Researcher: What surface of the target does the binder cover?

Modeller: The target is MraZ, a bacterial transcriptional regulator, and the modelled site spans several helices, some neighbouring strands and the loops around them. Every structure and binding effect here is a prediction from evaluating computer-built interfaces, and nothing is measured.

Researcher: The target sequence is MLIGEYKHTLDPKKRLSLPSKWRKELGKKLVVTRGLDNCLFVYPLREWEKITEKIGQLPLGQADTRSFNRFFLSGAVEAEVDSVGRILVPDFLKDFATLGTNVVLAGIHNRIEIWDETKWIEYKRKIESQADALAEKLGEIGVL

The starting binder is a nanobody with the sequence EVQLVESGGGLVQAGGSLRLSCVASGIDIGMNIMAWYRQPPGNERDWVATIYAELTFYADSVKGRFTVSRDNAKNTLYLQMNSLEPEDTATYYCWDIMIDIWGQGTLVTVSS

Numbering runs sequentially along each chain, without an antibody scheme. Each variant is compared with the reference, meaning the best design so far. What does Ile97→Val/Met98→Gly do in the binder's CDR3 loop?

Modeller: Predicted affinity decreases. Neither the start nor this variant has a reliable placement on MraZ, so there are no contacts to compare. Both mutations remove nonpolar surface, and glycine also loosens the backbone, but their effects cannot be separated.

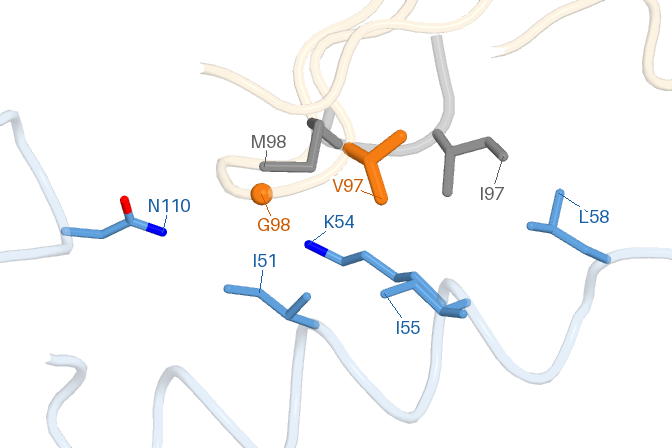
Binder Ile97→Val/Met98→Gly, with old side chains in gray, new ones in orange, and target Ile51, Lys54, Ile55, Leu58 and Asn110 in blue. Each close-up shows one of several predicted models, with close polar atoms joined by dashes; the discussion ignores those that don't recur across predictions.

Researcher: What about Ile33→Thr/Tyr58→Phe, in CDR1 and CDR2 respectively?

Modeller: This pair decreases predicted affinity. Threonine makes position 33 smaller and more polar, while phenylalanine removes the hydroxyl at 58. With the binding geometry uncertain before and after, neither mutation can be singled out.

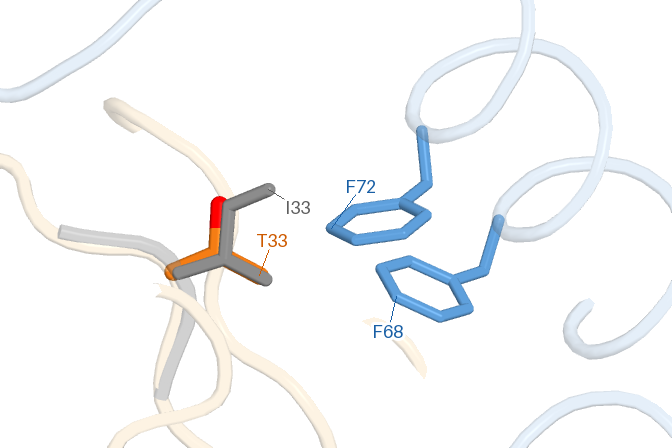
Binder Ile33→Thr near target Phe68 and Phe72, with the old binder superimposed on the new pose.

Researcher: And Tyr52→Asp, in CDR2?

Modeller: Predicted affinity decreases again. A large aromatic side chain becomes a short, negatively charged one, which would be costly to bury against a nonpolar surface. That is only a chemical inference, since neither design settles into a dependable pose.

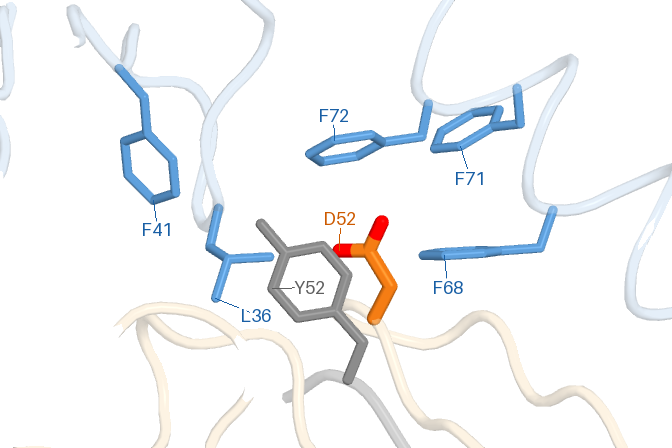
Binder Tyr52→Asp with target Leu36, Phe41, Phe68, Phe71 and Phe72.

Researcher: How does Ile33→Gly fare?

Modeller: It brings a decrease in predicted affinity. As a single mutation, it shows that isoleucine is preferred to glycine here. Lost hydrophobic bulk or a more flexible CDR1 could be responsible, though the placement is too uncertain to tell.

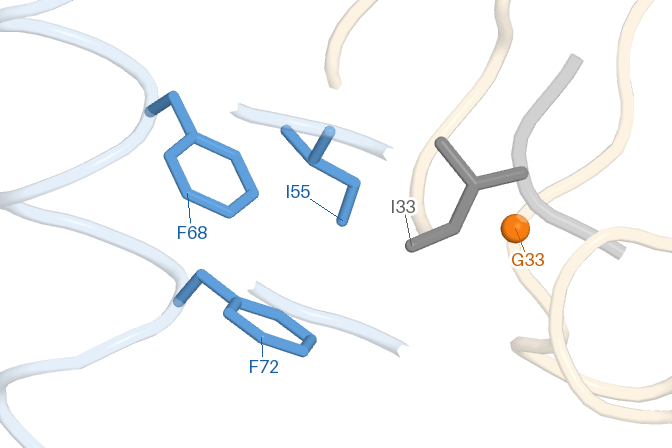
Binder Ile33→Gly with target Ile55, Phe68 and Phe72.

Researcher: What happens with Ala59→Pro/Ile97→Thr?

Modeller: Relative to the start, predicted affinity decreases. Proline restricts the backbone at the end of CDR2, and threonine puts a hydroxyl into a nonpolar stretch of CDR3. There are no trustworthy contacts to explain the result.

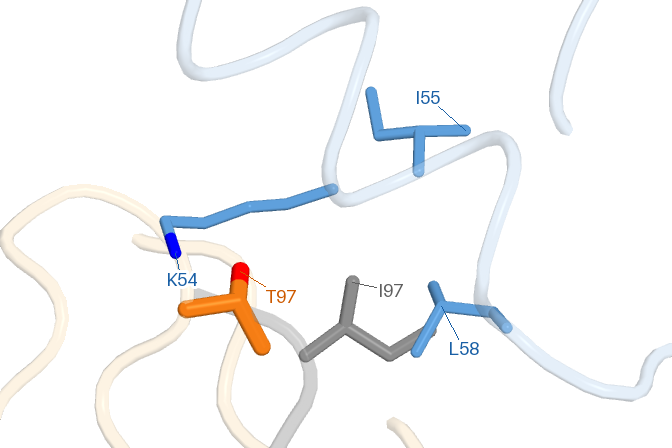
Binder Ile97→Thr with target Lys54, Ile55 and Leu58.

Researcher: And Ala59→Pro alone?

Modeller: That also decreases predicted affinity, still without a settled pose. Proline lacks a backbone amide hydrogen and may disturb the local conformation. Because it is unfavorable by itself, the previous decrease cannot simply be blamed on Thr97 in the binder.

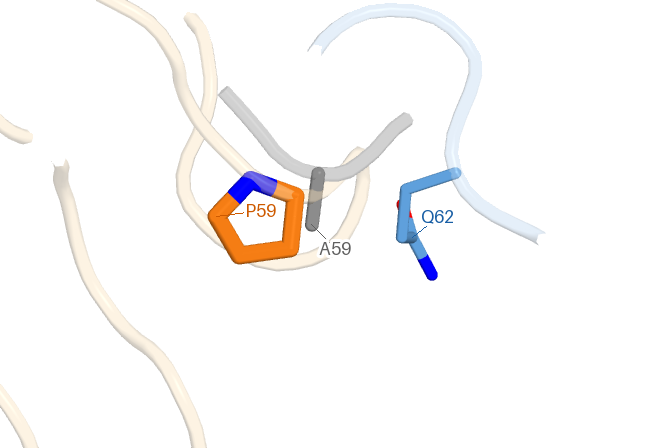
Binder Ala59→Pro with target Gln62.

Researcher: What does Ile33→Met/Tyr52→Arg give?

Modeller: A decrease in predicted affinity, so the start remains the reference. Methionine is nonpolar but more flexible than isoleucine, and arginine replaces an aromatic ring with a positive charge. The models leave both the orientation and each mutation's share unresolved.

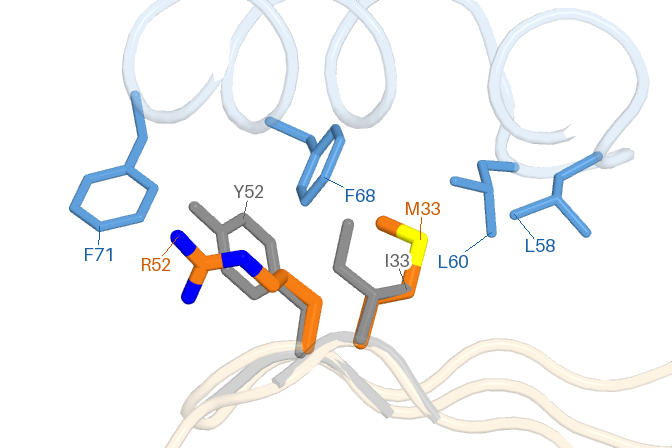
Binder Ile33→Met/Tyr52→Arg near target Leu58, Leu60, Phe68 and Phe71, with the old binder superimposed on the new pose.

Researcher: What about Met31→Arg/Met34→Ile, both in CDR1?

Modeller: Predicted affinity increases greatly, and the binder now takes a well-defined position. Its Arg31 forms salt bridges with target Asp37 and Glu113, donates a hydrogen bond to the backbone of target Leu36, and lies against target Leu36, Phe41 and Trp115. Arginine seems suited to this mixed pocket because its long stem can rest on nonpolar groups while its charged tip reaches the acids. The nearby positive charge of target Arg111 is apparently tolerated.

Binder Ile34 makes no consistent contact with MraZ. The contacts therefore point toward the arginine, but the isoleucine could help by shaping the loop. Both mutations carry forward in the new reference.

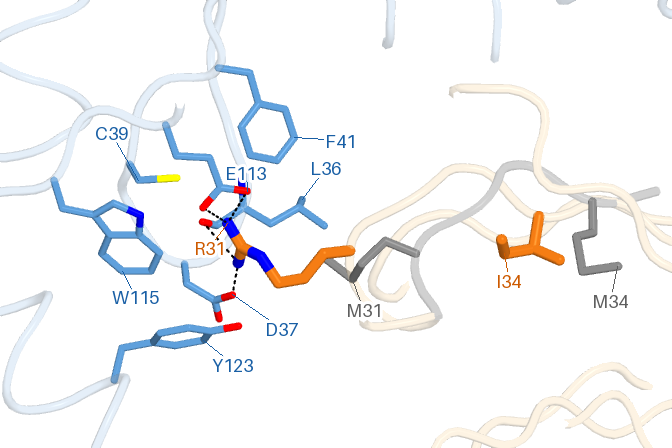
Binder Met31→Arg/Met34→Ile with target Leu36, Asp37, Phe41, Glu113 and Trp115.

Researcher: From that reference, what does Arg31→Ser do?

Modeller: It decreases predicted affinity. Serine still touches target Leu36 and forms a hydrogen bond with target Arg111, but the salt bridges and aromatic packing disappear. Elsewhere, binder Asn32 loses its hydrogen bond to target Arg111, binder Met98 its backbone hydrogen bond to target Asn110, and binder Asp60 its contact with target Gln62. The arginine itself thus matters, probably both by filling the pocket and by steadying the surrounding interface.

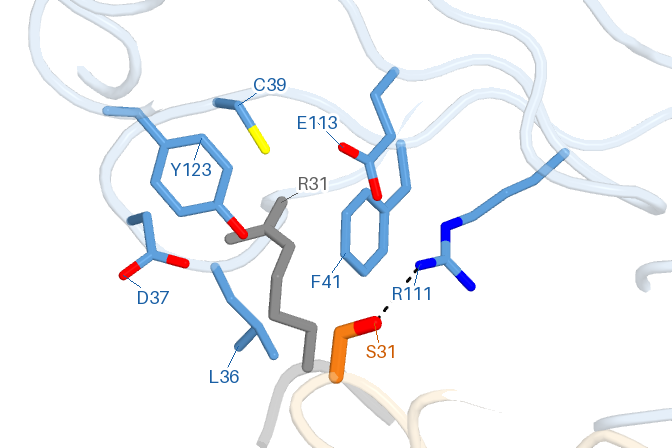
Binder Arg31→Ser with target Leu36, Asp37, Phe41, Arg111 and Glu113.

Researcher: How does Trp95→Ala/Met98→Lys compare, in CDR3?

Modeller: Predicted affinity decreases sharply, and the binder no longer has a reliable placement. In the reference, binder Trp95 rests against target Lys54, while binder Met98 packs with target Ile51 and Phe72 and makes its backbone hydrogen bond to target Asn110. Alanine removes a broad ring, and lysine brings a charge to a greasy patch. Either could plausibly unseat the loop.

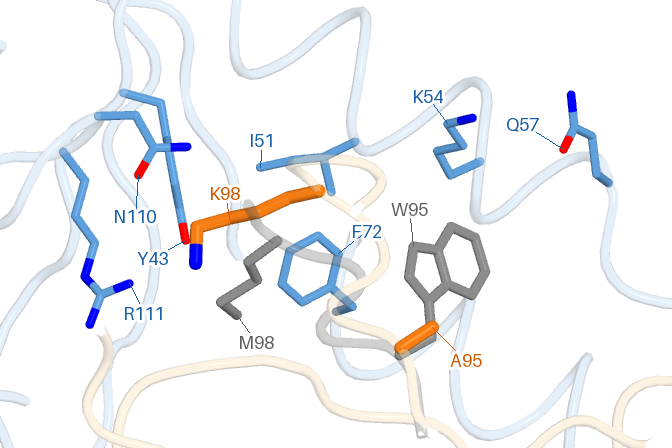
Binder Trp95→Ala/Met98→Lys with target Tyr43, Ile51, Lys54, Phe72 and Asn110.

Researcher: And Arg31→His/Tyr52→Phe?

Modeller: There is a large decrease in predicted affinity. Histidine hydrogen-bonds to target Asp37 and Glu113 and still meets target Phe41 and Trp115, but it gives up the salt bridges and the contacts with target Leu36. Binder Phe52 covers the same residues as the tyrosine: target Leu36, Phe68, Phe71 and Phe72. Binder Met98 gains contact with target Phe41, whereas binder Ala53 parts from target Leu36 and binder Ile97 from target Lys54.

A shorter, mostly neutral histidine probably serves the acidic pocket poorly, which agrees with the serine result. The tyrosine hydroxyl is removed at the same time, however, and the contacts do not explain why this decrease is larger.

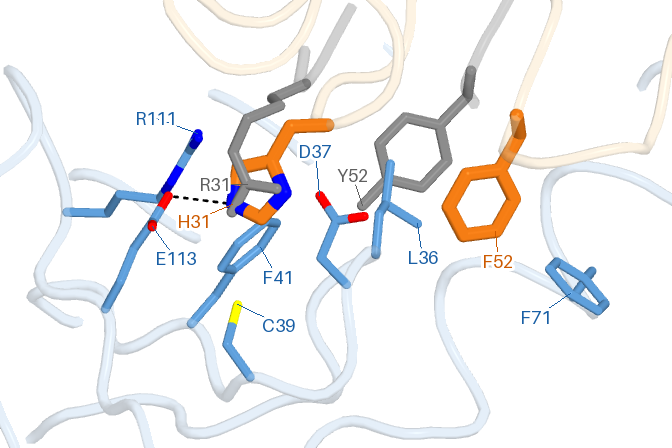
Binder Arg31→His/Tyr52→Phe with target Leu36, Asp37, Phe41, Phe71 and Glu113.

Researcher: What is the effect of Asp100→Arg, in CDR3?

Modeller: Predicted affinity decreases. The aspartate lies against target Lys54 and forms a salt bridge with it. Arginine finds a different partner in target Glu47, but it sits against target Lys50 and Lys54, close to the positive charge of the former. In the framework, binder Tyr37 loses contact with target Leu58, and binder Trp47 with target Gln62. An acid seems to fit beside these lysines better, and a replacement salt bridge need not repay what is lost.

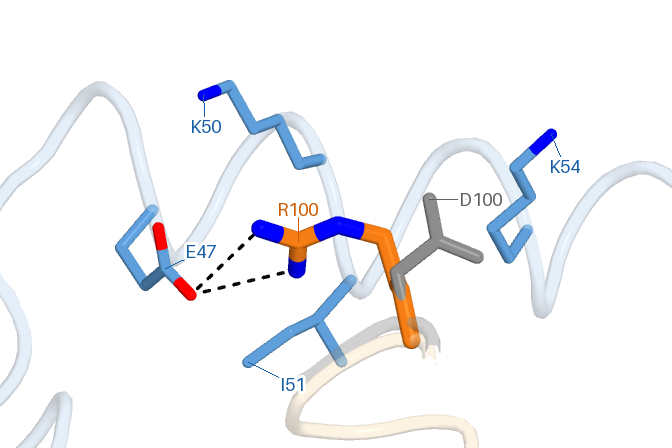
Binder Asp100→Arg with target Glu47, Lys50, Ile51 and Lys54.

Researcher: What about Leu55→Phe/Tyr58→His, in CDR2?

Modeller: This pair increases predicted affinity and joins the reference. Binder Phe55 meets target Phe71, as the leucine does, but may gain from pairing one aromatic ring with another. Binder Tyr58 has a backbone hydrogen bond to target Asp64, whereas the histidine has no lasting contact.

The neighbourhood also shifts. Binder Trp47 and Phe57 gain packing with target Leu60, and binder Ala53 with target Phe71. Meanwhile, binder Trp47 leaves target Gln62 and Thr65, and binder Asp60 loses a backbone hydrogen bond to target Gln62. Trading polar contacts for nonpolar ones may explain the increase, though this variant isolates neither mutation.

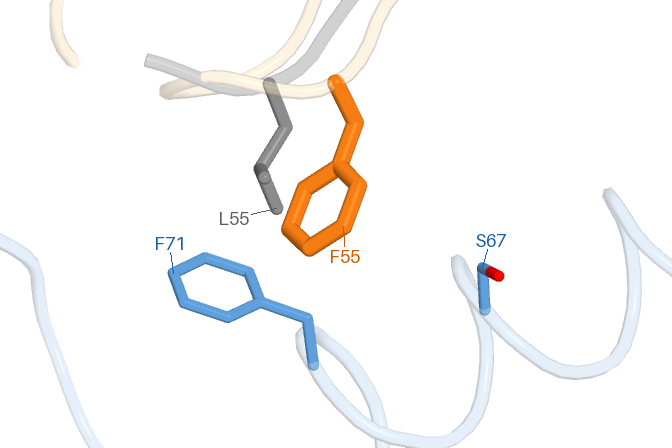
Binder Leu55→Phe with target Ser67 and Phe71.

Researcher: How does Ile97→Leu fare?

Modeller: Predicted affinity increases, making this the new reference. Isoleucine touches target Lys54 and Leu58. Leucine keeps those contacts, reaches target Ile51 and Ile55 as well, and adds a backbone hydrogen bond to target Lys54. The two side chains are the same size, so shape is the likely cause. Leucine branches one carbon farther from the backbone, which appears to let it settle along this helix.

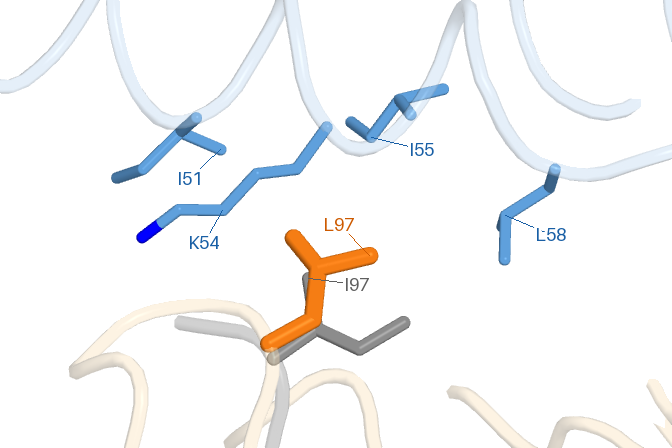
Binder Ile97→Leu with target Ile51, Lys54, Ile55 and Leu58.

Researcher: What does Ala53→Ser/His58→Tyr do, in CDR2?

Modeller: Predicted affinity stays about the same, and the reference is kept. Serine touches target Leu36 and Phe71 just as alanine does. At binder position 58, neither histidine nor tyrosine engages MraZ consistently, so restoring tyrosine does not restore its earlier hydrogen bond.

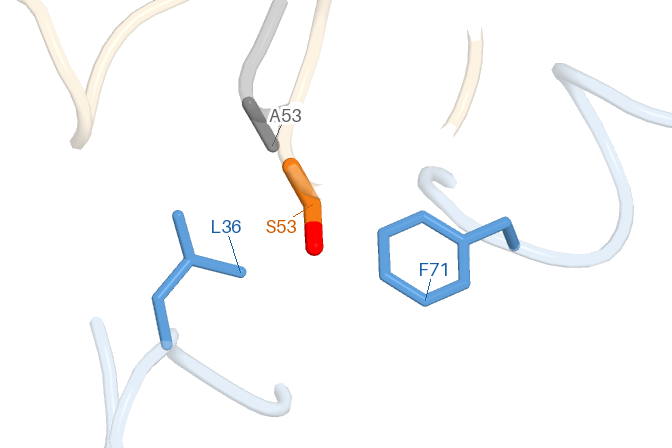
Binder Ala53→Ser with target Leu36 and Phe71.

Researcher: And Ala53→Ser alone?

Modeller: It leaves predicted affinity essentially unchanged and is not carried forward. The packing with target Leu36 and Phe71 persists, and a new contact between binder Ile27 and target His109 brings no evident benefit. Since the result is similar with either residue at binder position 58, Phe55 looks the likelier source of the earlier CDR2 gain, although that inference comes from a different background.

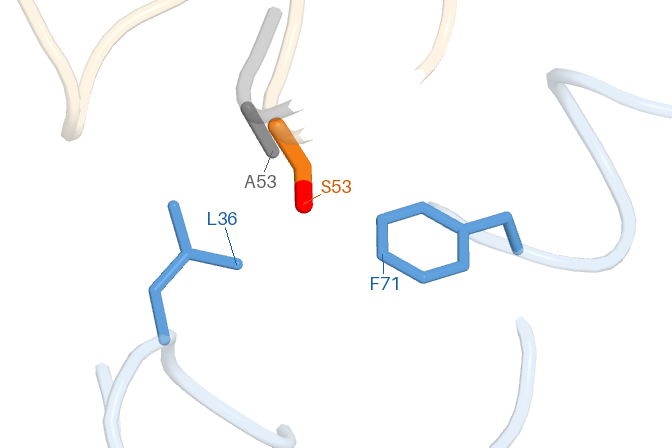
Binder Ala53→Ser beside target Leu36 and Phe71.

Researcher: Which design is best overall?

Modeller: The one carrying Met31→Arg/Met34→Ile/Leu55→Phe/Tyr58→His/Ile97→Leu. Its predicted affinity is far higher than that of the start, and its interface is modelled with confidence. Its sequence is EVQLVESGGGLVQAGGSLRLSCVASGIDIGRNIIAWYRQPPGNERDWVATIYAEFTFHADSVKGRFTVSRDNAKNTLYLQMNSLEPEDTATYYCWDLMIDIWGQGTLVTVSS

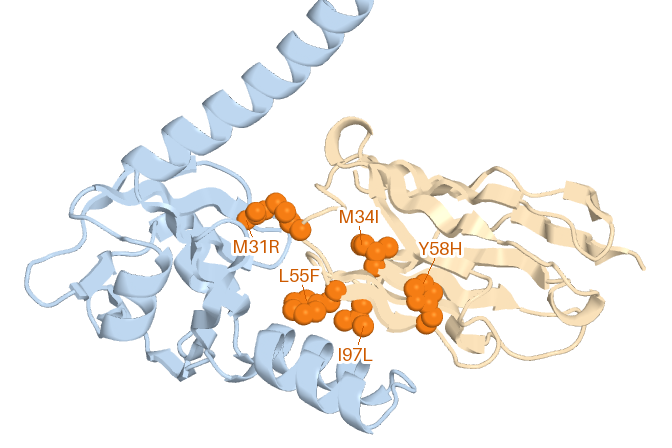
The whole final complex, with the target in pale blue, the binder in pale orange and side chains that differ from the start as orange spheres.

Researcher: So what does this target want from a binder?

Modeller: The predictions favor broad hydrophobic coverage with matched charges alongside it. At binder position 31 they favor arginine, which is long enough to combine packing with salt bridges to target Asp37 and Glu113. Beside it, binder Asn32 hydrogen-bonds to target Arg111. At binder position 100 they favor aspartate, facing target Lys54.

The target's Phe68, Phe71 and Phe72 are covered by aromatic and aliphatic side chains, chiefly binder Ile33, Tyr52, Phe55, Phe57 and Met98, while binder Trp47 covers target Pro59 and Leu60. Several of these roles rest on modelled contacts alone. Along the target helix bearing Ile51, Lys54 and Ile55, leucine is preferred to isoleucine at binder position 97, with binder Trp95 alongside. Binder position 53 accepts alanine or serine, and 58 histidine or tyrosine.

The predictions disfavor serine in place of the binder's Arg31, a positive charge at 100, and the pairs Arg31→His/Tyr52→Phe and Trp95→Ala/Met98→Lys. In the starting background, where the pose is uncertain, they also disfavor glycine at 33, aspartate at 52 and proline at 59.